Designing a binder against thioredoxin domain-containing protein 17

A single methionine stands out at this site, sitting on a helix near the end of the target's chain with acidic residues for neighbours. It offers a binder something oily to cover, while the acids around it call for positive charge. The target is thioredoxin domain-containing protein 17 from Calyptratae, possibly one domain of it.

Target sequence: MVRLEYTKGFDGFEKSISQLAQNNAKLFVYFTGEKDDKGVSWCPDCNVAGPKVEAAVKEFAGDDATFLTVDVGNRPFWKDMKNPFREDSRLKLMVIPTLIRWKTVIRLEGDQCEKPDLLEMFFNED

The binder is a minibinder of 63 residues.

Starting binder sequence: NKSEREELKELLRYYMRVQRRLERALEALRRNGGSEEEEKRYRRKLRLVEEIIEEIREELRRQ

The predicted pose of the binder on its target:
Amino acid sequence: MVRLEYTKGFDGFEKSISQLAQNNAKLFVYFTGEKDDKGVSWCPDCNVAGPKVEAAVKEFAGDDATFLTVDVGNRPFWKDMKNPFREDSRLKLMVIPTLIRWKTVIRLEGDQCEKPDLLEMFFNED
Amino acid sequence: NKSEREELKELLRYYMRVQRRLERALEALRRNGGSEEEEKRYRRKLRLVEEIIEEIREELRRQ
């Protein structure tokens, strides 16, 4: 019953956040690398974390929460240290995958995103 | 505009709240006769949270 949303790229991220942040529901944002036509990301850590994040969202995220997946793009784009995801002062992304509770300091980065206990706390804590 | 240090302090406060909640849950479980497996799960969560708290404290000391 969590609302699932998806966007690609920084412009998509900004548009989605602008629209979704207008309500009072919790907003979780998940940054992950682009997947090929077989559903495999160029980002190995994202492939490990993805199924675990998906499972935790379904089990623990509340009915009035929104979970936004942001596809940051391909590997050359992400490895450019000047890409807008890395430069944005709200994000300060250093690694993917990354989970953020929007408008809070709470985030999980890298291999934290594949740890079931941390995911449970992340989605279930008020 | 929040500084990195202020953001770390806010994150520390969050995890300290999580720690206290887990500690209270573990105490209640022990009083009410909860299963050994439930107790192990809470202890595992506490260890993870304590490690995160220490990492944040170390980062704050370096600043």

That methionine is the target's M121, and its acidic neighbours include D117, E120, E125 and D126. Nearby strand and loop residues add an oily patch, V105 and I106, beside the positively charged K92. The binder lays two helices here: helix 1 runs along K92, V105 and I106, and helix 2 faces D117, L118 and M121. Every structure and every binding outcome below is computed by a model, not measured in a laboratory. Each mutant is compared with the working design, the best one so far.

1. Q: Does R21Q confer improved recognition of the target? R21 is on the binder's helix 1, where it only grazes the target's E125.
A: No, predicted recognition worsens by a wide margin, and the working design stays. The model finds no dependable placement for this mutant, so there are no new contacts to read. The likely reason is charge: glutamine is neutral, and this end of the target is acidic.

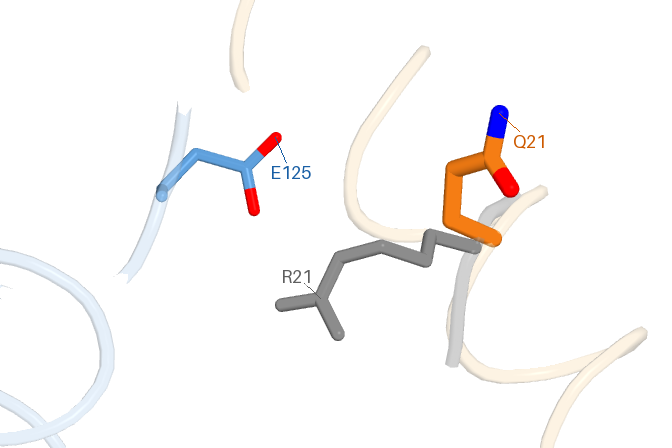
The mutation R21Q, laid onto the earlier design's pose, beside target residue E125. In every panel, a dashed line is a polar contact in that particular model; the text goes by what most predictions agree on, which may be fewer bonds.

2. Q: I wonder if you could help me understand the effect of L11F/K45R on how well the binder recognises the target. L11, on helix 1, rests against V105 and I106. K45, on helix 2, lies against D117 and M121 and forms a salt bridge with E120.
A: Predicted recognition suffers badly, and the mutant is set aside. Again the model gives no trustworthy pose. K45R keeps its positive charge, so the larger ring at position 11 may be the harder change to fit, but the two mutations were never separated.

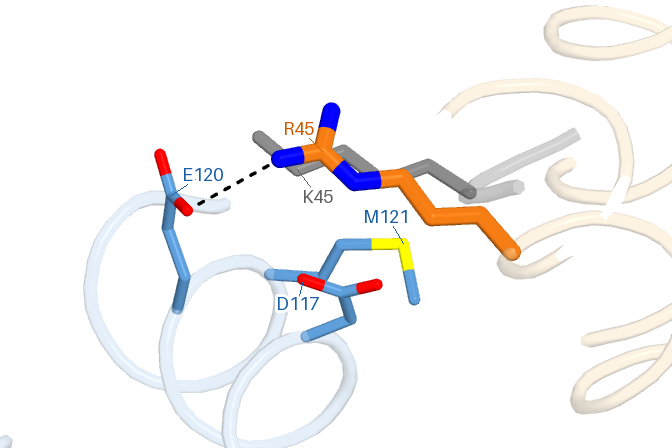
The mutation K45R near target residues D117, E120 and M121.

3. Q: Would L48N/I52F disrupt binding to the target? Both residues are on helix 2. L48 covers D117 and L118, and I52 also leans on L118.
A: Yes, binding is predicted to be severely disrupted, and the working design is unchanged. No reliable pose emerges. One mutation puts a polar side chain against L118 and the other a bulky ring, so either could plausibly spoil the fit; the result does not say which.

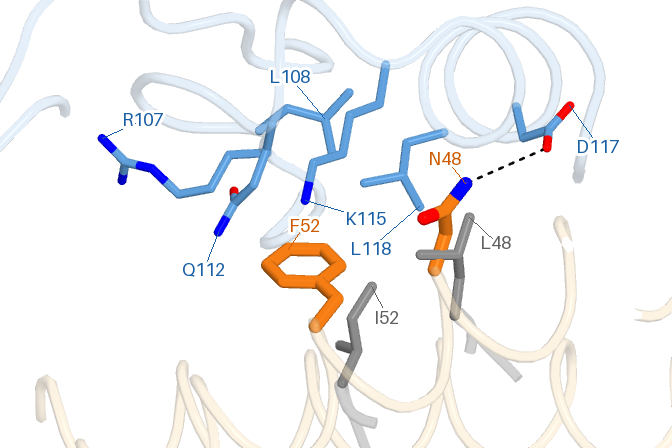
The mutations L48N and I52F near target residues R107, L108, Q112, K115, D117 and L118.

4. Q: Hypothetically, would I52V/E59K make this binder worse at binding the target or better? I52 sits against L118. E59, further along helix 2, has no lasting contact with the target.
A: Better, according to the model, and this mutant becomes the working design. V52 still covers L118, K59 forms a salt bridge with the target's E109, and the binder's E55 gains a hydrogen bond to Q112. Opposite charges meeting at E109 probably help, though the pair shares the credit.

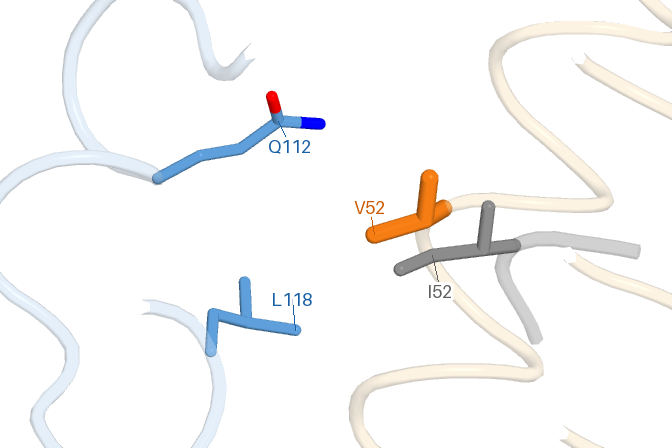
The mutation I52V near target residues Q112 and L118.

5. Q: Imagine a version of this binder that differs from the working design only by R21A/L22Q. How would its affinity for the target compare? In the working design R21 forms a salt bridge with D126, and L22, next to it on helix 1, lightly touches M121.
A: Much lower predicted affinity than the reference, so the mutant is dropped. The pose cannot be trusted. The pair removes a positive charge near acids and an oily side chain near M121, and either loss could matter.

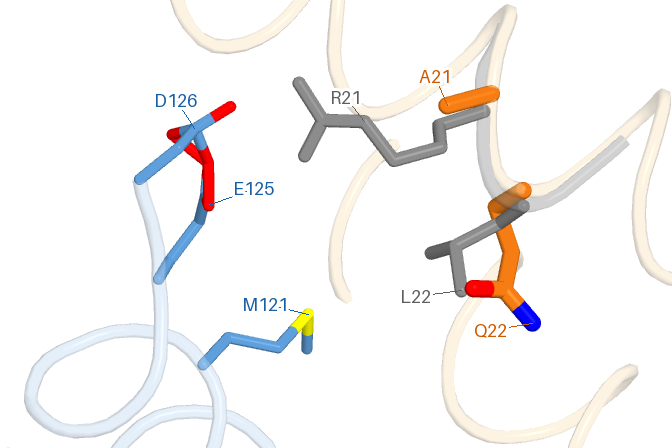
The mutations R21A and L22Q, laid onto the earlier design's pose, near target residues M121, E125 and D126.

6. Q: In which direction does L22Y/R44H push binding? L22 lightly touches M121, and R44, on helix 2, forms a salt bridge with D117.
A: Downward, in the model's estimate, and the working design stays. Y22 makes only slight contact with M121 and E125, while H44 rests on D117 without the salt bridge. Y15 and V18 now reach M121, but K45 and V49 let go of it, and L48 leaves D117. Histidine is mostly neutral, so a weaker hold on D117 is one plausible cause.

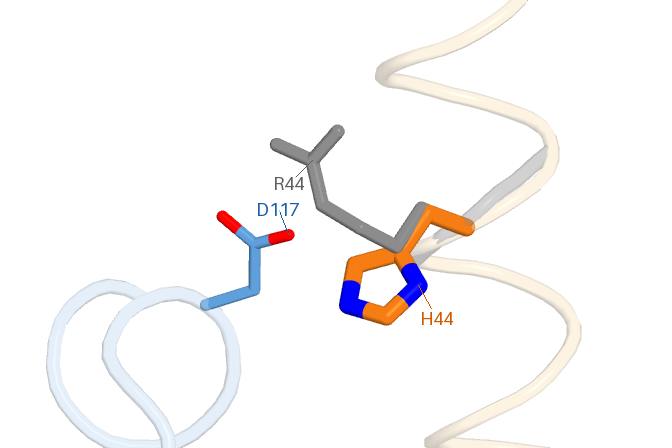
The mutation R44H beside target residue D117.

7. Q: Does E4D/L11P confer improved recognition of the target? E4, near the start of helix 1, just touches K92, and L11 lies against V105.
A: No, predicted recognition worsens greatly, and nothing is carried forward. There is no credible pose to inspect. Proline tends to break helices, and position 11 is within one, so L11P is the likelier culprit, though E4D came with it.

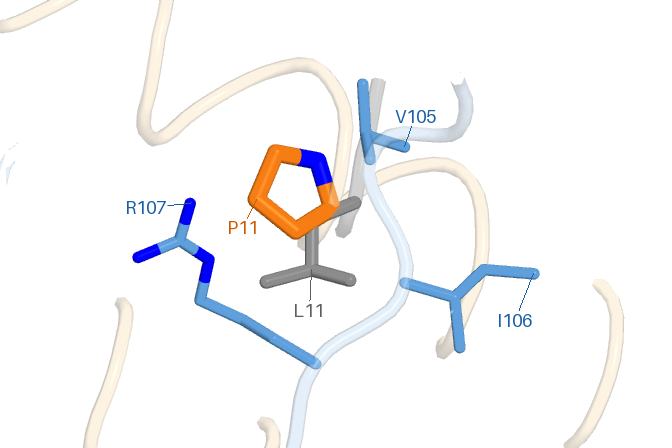
The mutation L11P near target residues V105, I106 and R107.

8. Q: I wonder if you could help me understand the effect of R21Q/L48R on how well the binder recognises the target. R21 holds its salt bridge with D126, while L48 covers D117 and L118.
A: Predicted recognition suffers, and the mutant is not kept. Q21 has no lasting contact. R48 still lies on L118 but now also sits against K115, which carries the same charge. That repulsion, or the lost salt bridge, may explain the drop.

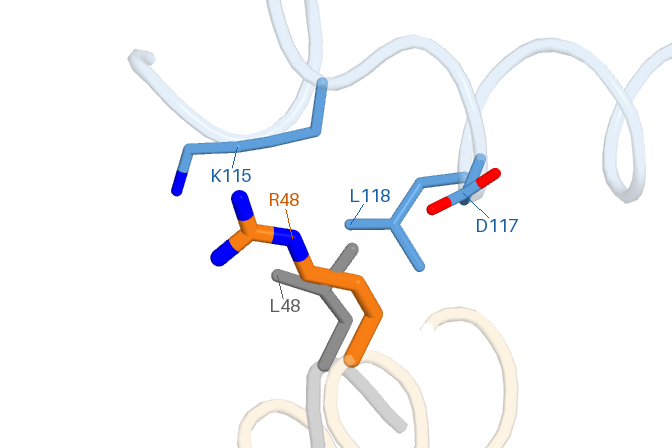
The mutation L48R near target residues K115, D117 and L118.

9. Q: Would E10L disrupt binding to the target? E10 is on helix 1, with its side chain against V105.
A: Yes, the model expects binding to be disrupted, and E10 remains. L10 rests on V105 just as E10 did, so the contacts do not explain the loss. An oily residue beside an oily patch is evidently no guarantee of a better prediction.

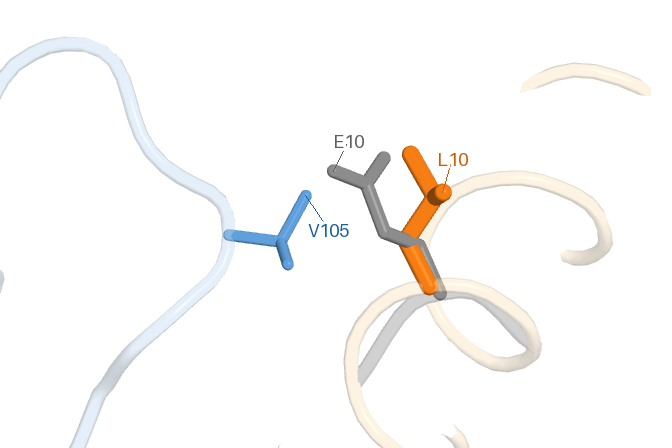
The mutation E10L beside target residue V105.

10. Q: Hypothetically, would R21K make this binder worse at binding the target or better? R21 forms a salt bridge with D126.
A: Better, by prediction, and K21 enters the working design. Yet the modelled lysine only brushes E125, so the contacts do not account for the gain. What can be said is that the positive charge survives the swap.

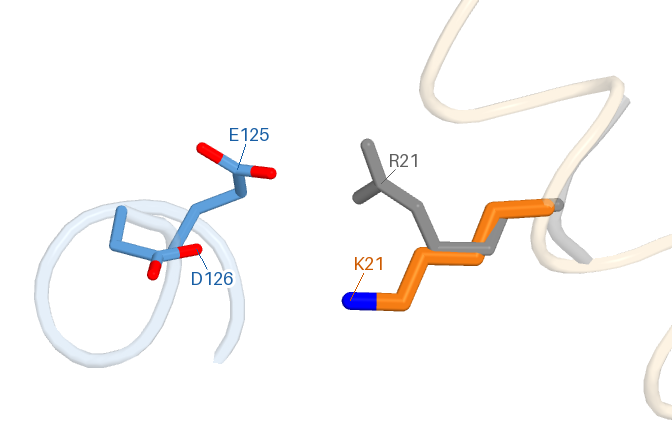
The mutation R21K near target residues E125 and D126.

11. Q: Imagine a version of this binder that differs from the working design only by Y14D/L22Q. How would its affinity for the target compare? Y14, on helix 1, covers I106, and L22 lightly touches M121.
A: Far lower predicted affinity than the reference, and the working design stands. No pose can be relied on. Both mutations put polar groups where oily or aromatic ones faced the target, which probably costs cover over I106 and M121, but their shares are unknown.

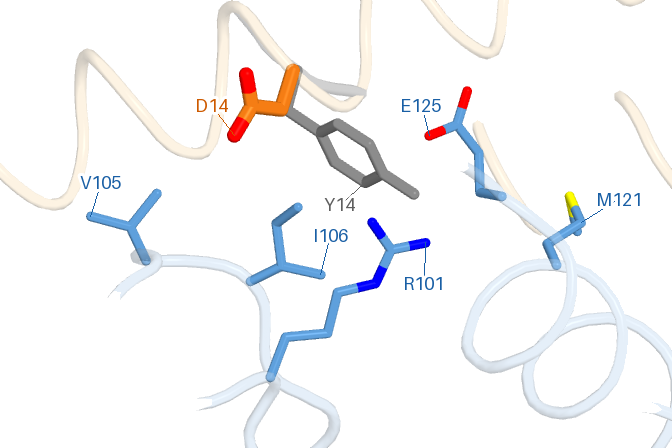
The mutations Y14D and L22Q, laid onto the earlier design's pose, near target residues R101, V105, I106, M121 and E125.

12. Q: In which direction does K2M push binding? K2 is in the loop before helix 1 and grazes K92.
A: Nowhere, as far as the model can tell; it stays put, and K2 is retained. Residue 2 now forms a hydrogen bond to K92 through its backbone, not through the new side chain. That contact alone brings no predicted gain.

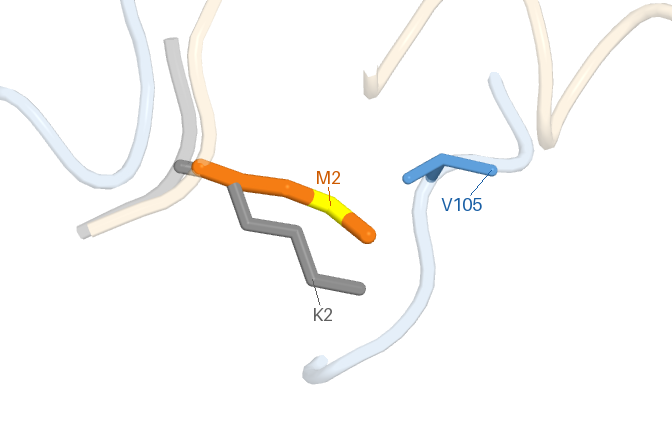
The mutation K2M near target residue V105.

13. Q: Does K2M/E4L confer improved recognition of the target? K2 grazes K92, and E4 has no lasting contact in the working design.
A: Yes, predicted recognition improves, and both mutations are carried forward. M2 again makes its backbone hydrogen bond to K92, and L4 now lies against the same lysine. Since K2M alone changed little, E4L probably matters more, perhaps by covering the carbon chain of K92, though it was never tried alone.

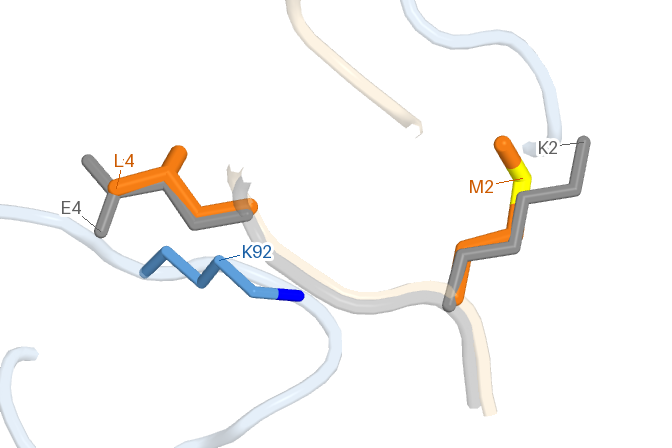
The mutations K2M and E4L near target residue K92.

14. Q: I wonder if you could help me understand the effect of V18S/K21Y on how well the binder recognises the target. V18, on helix 1, slightly touches M121, and K21 now forms a salt bridge with D126.
A: Predicted recognition suffers heavily, and the mutant is rejected. The model offers no firm pose. Tyrosine lacks lysine's positive charge, which may matter beside D126, but V18S also removes an oily group near M121.

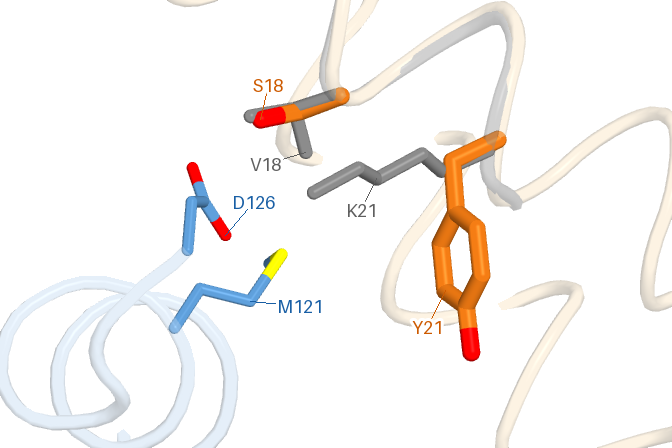
The mutations V18S and K21Y, laid onto the earlier design's pose, near target residues M121 and D126.

15. Q: Would E7M/V18L disrupt binding to the target? E7, on helix 1, lies on K92 and V105 and forms a salt bridge with K92. V18 only skims M121.
A: No, it is predicted to enhance binding, and the mutant becomes the working design. M7 gives up the salt bridge but covers K92, V105 and R107, while L18 settles on M121 and E125. Y15's side chain forms a hydrogen bond to the backbone of R107, and K21 pairs with E125. E55 now sits near D111, a like charge. Broader oily cover is a reasonable explanation, shared between the two mutations.

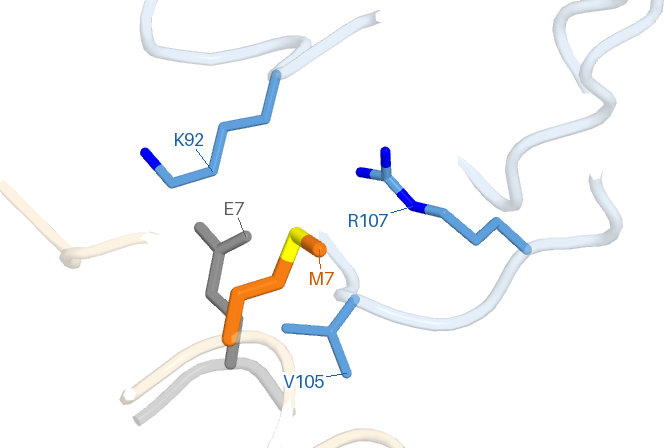
The mutation E7M near target residues K92, V105 and R107.

16. Q: Hypothetically, would L4F/L11K make this binder worse at binding the target or better? L4 lies against K92, and L11 covers V105 and I106.
A: Worse, and by a large predicted margin, so neither mutation is kept. F4 has no lasting contact, and K11 keeps V105 but loses I106. M2 loses its hydrogen bond to K92, and M7 comes away from K92 and R107. R17 gains a salt bridge with E125, which does not rescue the mutant. A charged lysine probably suits the oily V105 and I106 poorly, though L4F may contribute.

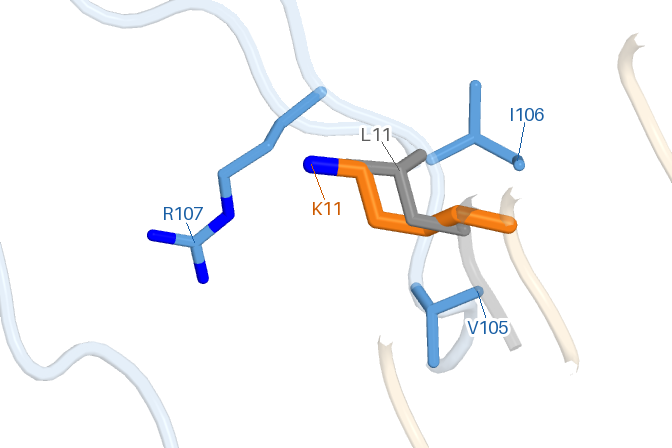
The mutation L11K near target residues V105, I106 and R107.

17. Q: Imagine a version of this binder that differs from the working design only by R31E/E55K. How would its affinity for the target compare? R31, late in helix 1, has no lasting contact. E55, on helix 2, has a hydrogen bond to Q112 but sits near the like-charged D111.
A: Comparable predicted affinity, roughly unchanged, and the working design stays. E31 still touches nothing lasting, K55 forms a salt bridge with D111, and N1 gains a hydrogen bond to S89. The new charge pairing looks favourable, but the hydrogen bond to Q112 is gone, which may offset it.

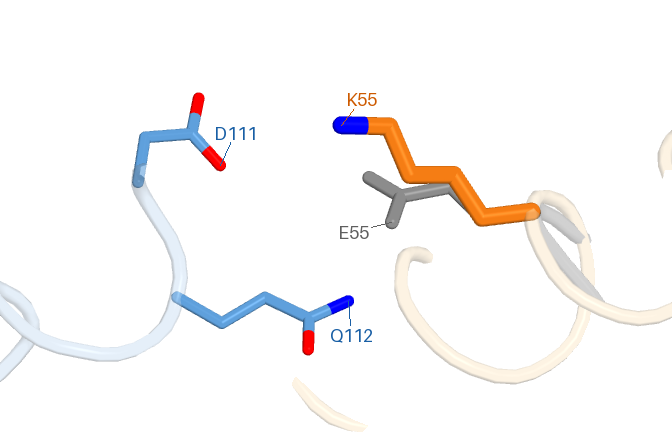
The mutation E55K near target residues D111 and Q112.

The best design overall is therefore the E7M/V18L mutant, which also carries I52V, E59K, R21K, K2M and E4L. It is predicted to bind far better than the starting design.

Final binder sequence: NMSLREMLKELLRYYMRLQRKLERALEALRRNGGSEEEEKRYRRKLRLVEEVIEEIREKLRRQ

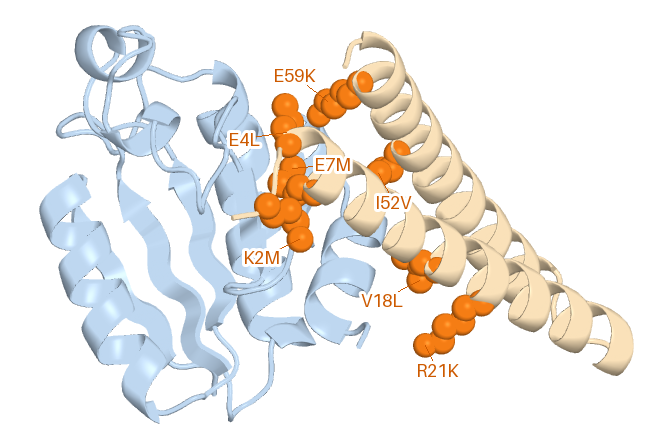
The whole final complex, with the target in pale blue, the binder in pale orange and the side chains that differ from the start as orange spheres.

What, then, does this target want from a binder? On helix 1, the predictions favor oily side chains at positions 4, 7 and 11, over K92, V105 and I106. Leucine at 11 is the safest choice: phenylalanine, proline and lysine all did worse there, though always alongside another mutation. Y14 is worth keeping over I106, and E10 should stay, even though its contacts do not show why.

Near M121, the predictions favor leucine at 18 and 22, with the doubt that each was changed only in company. Position 21 gives the clearest lesson: keep it positive, close to E125 and D126. Lysine did better than arginine there, and glutamine alone did much worse.

On helix 2, the predictions favor positive side chains at 44, 45 and 59, facing D117, E120 and E109, and compact oily ones at 48, 49 and 52, against D117, L118 and M121. Valine is the choice at 52. Avoid polar groups or bulky rings over L118, and positive charge near K115. Finally, a new contact is not a gain in itself: some mutants made one and were still predicted to bind no better, or worse.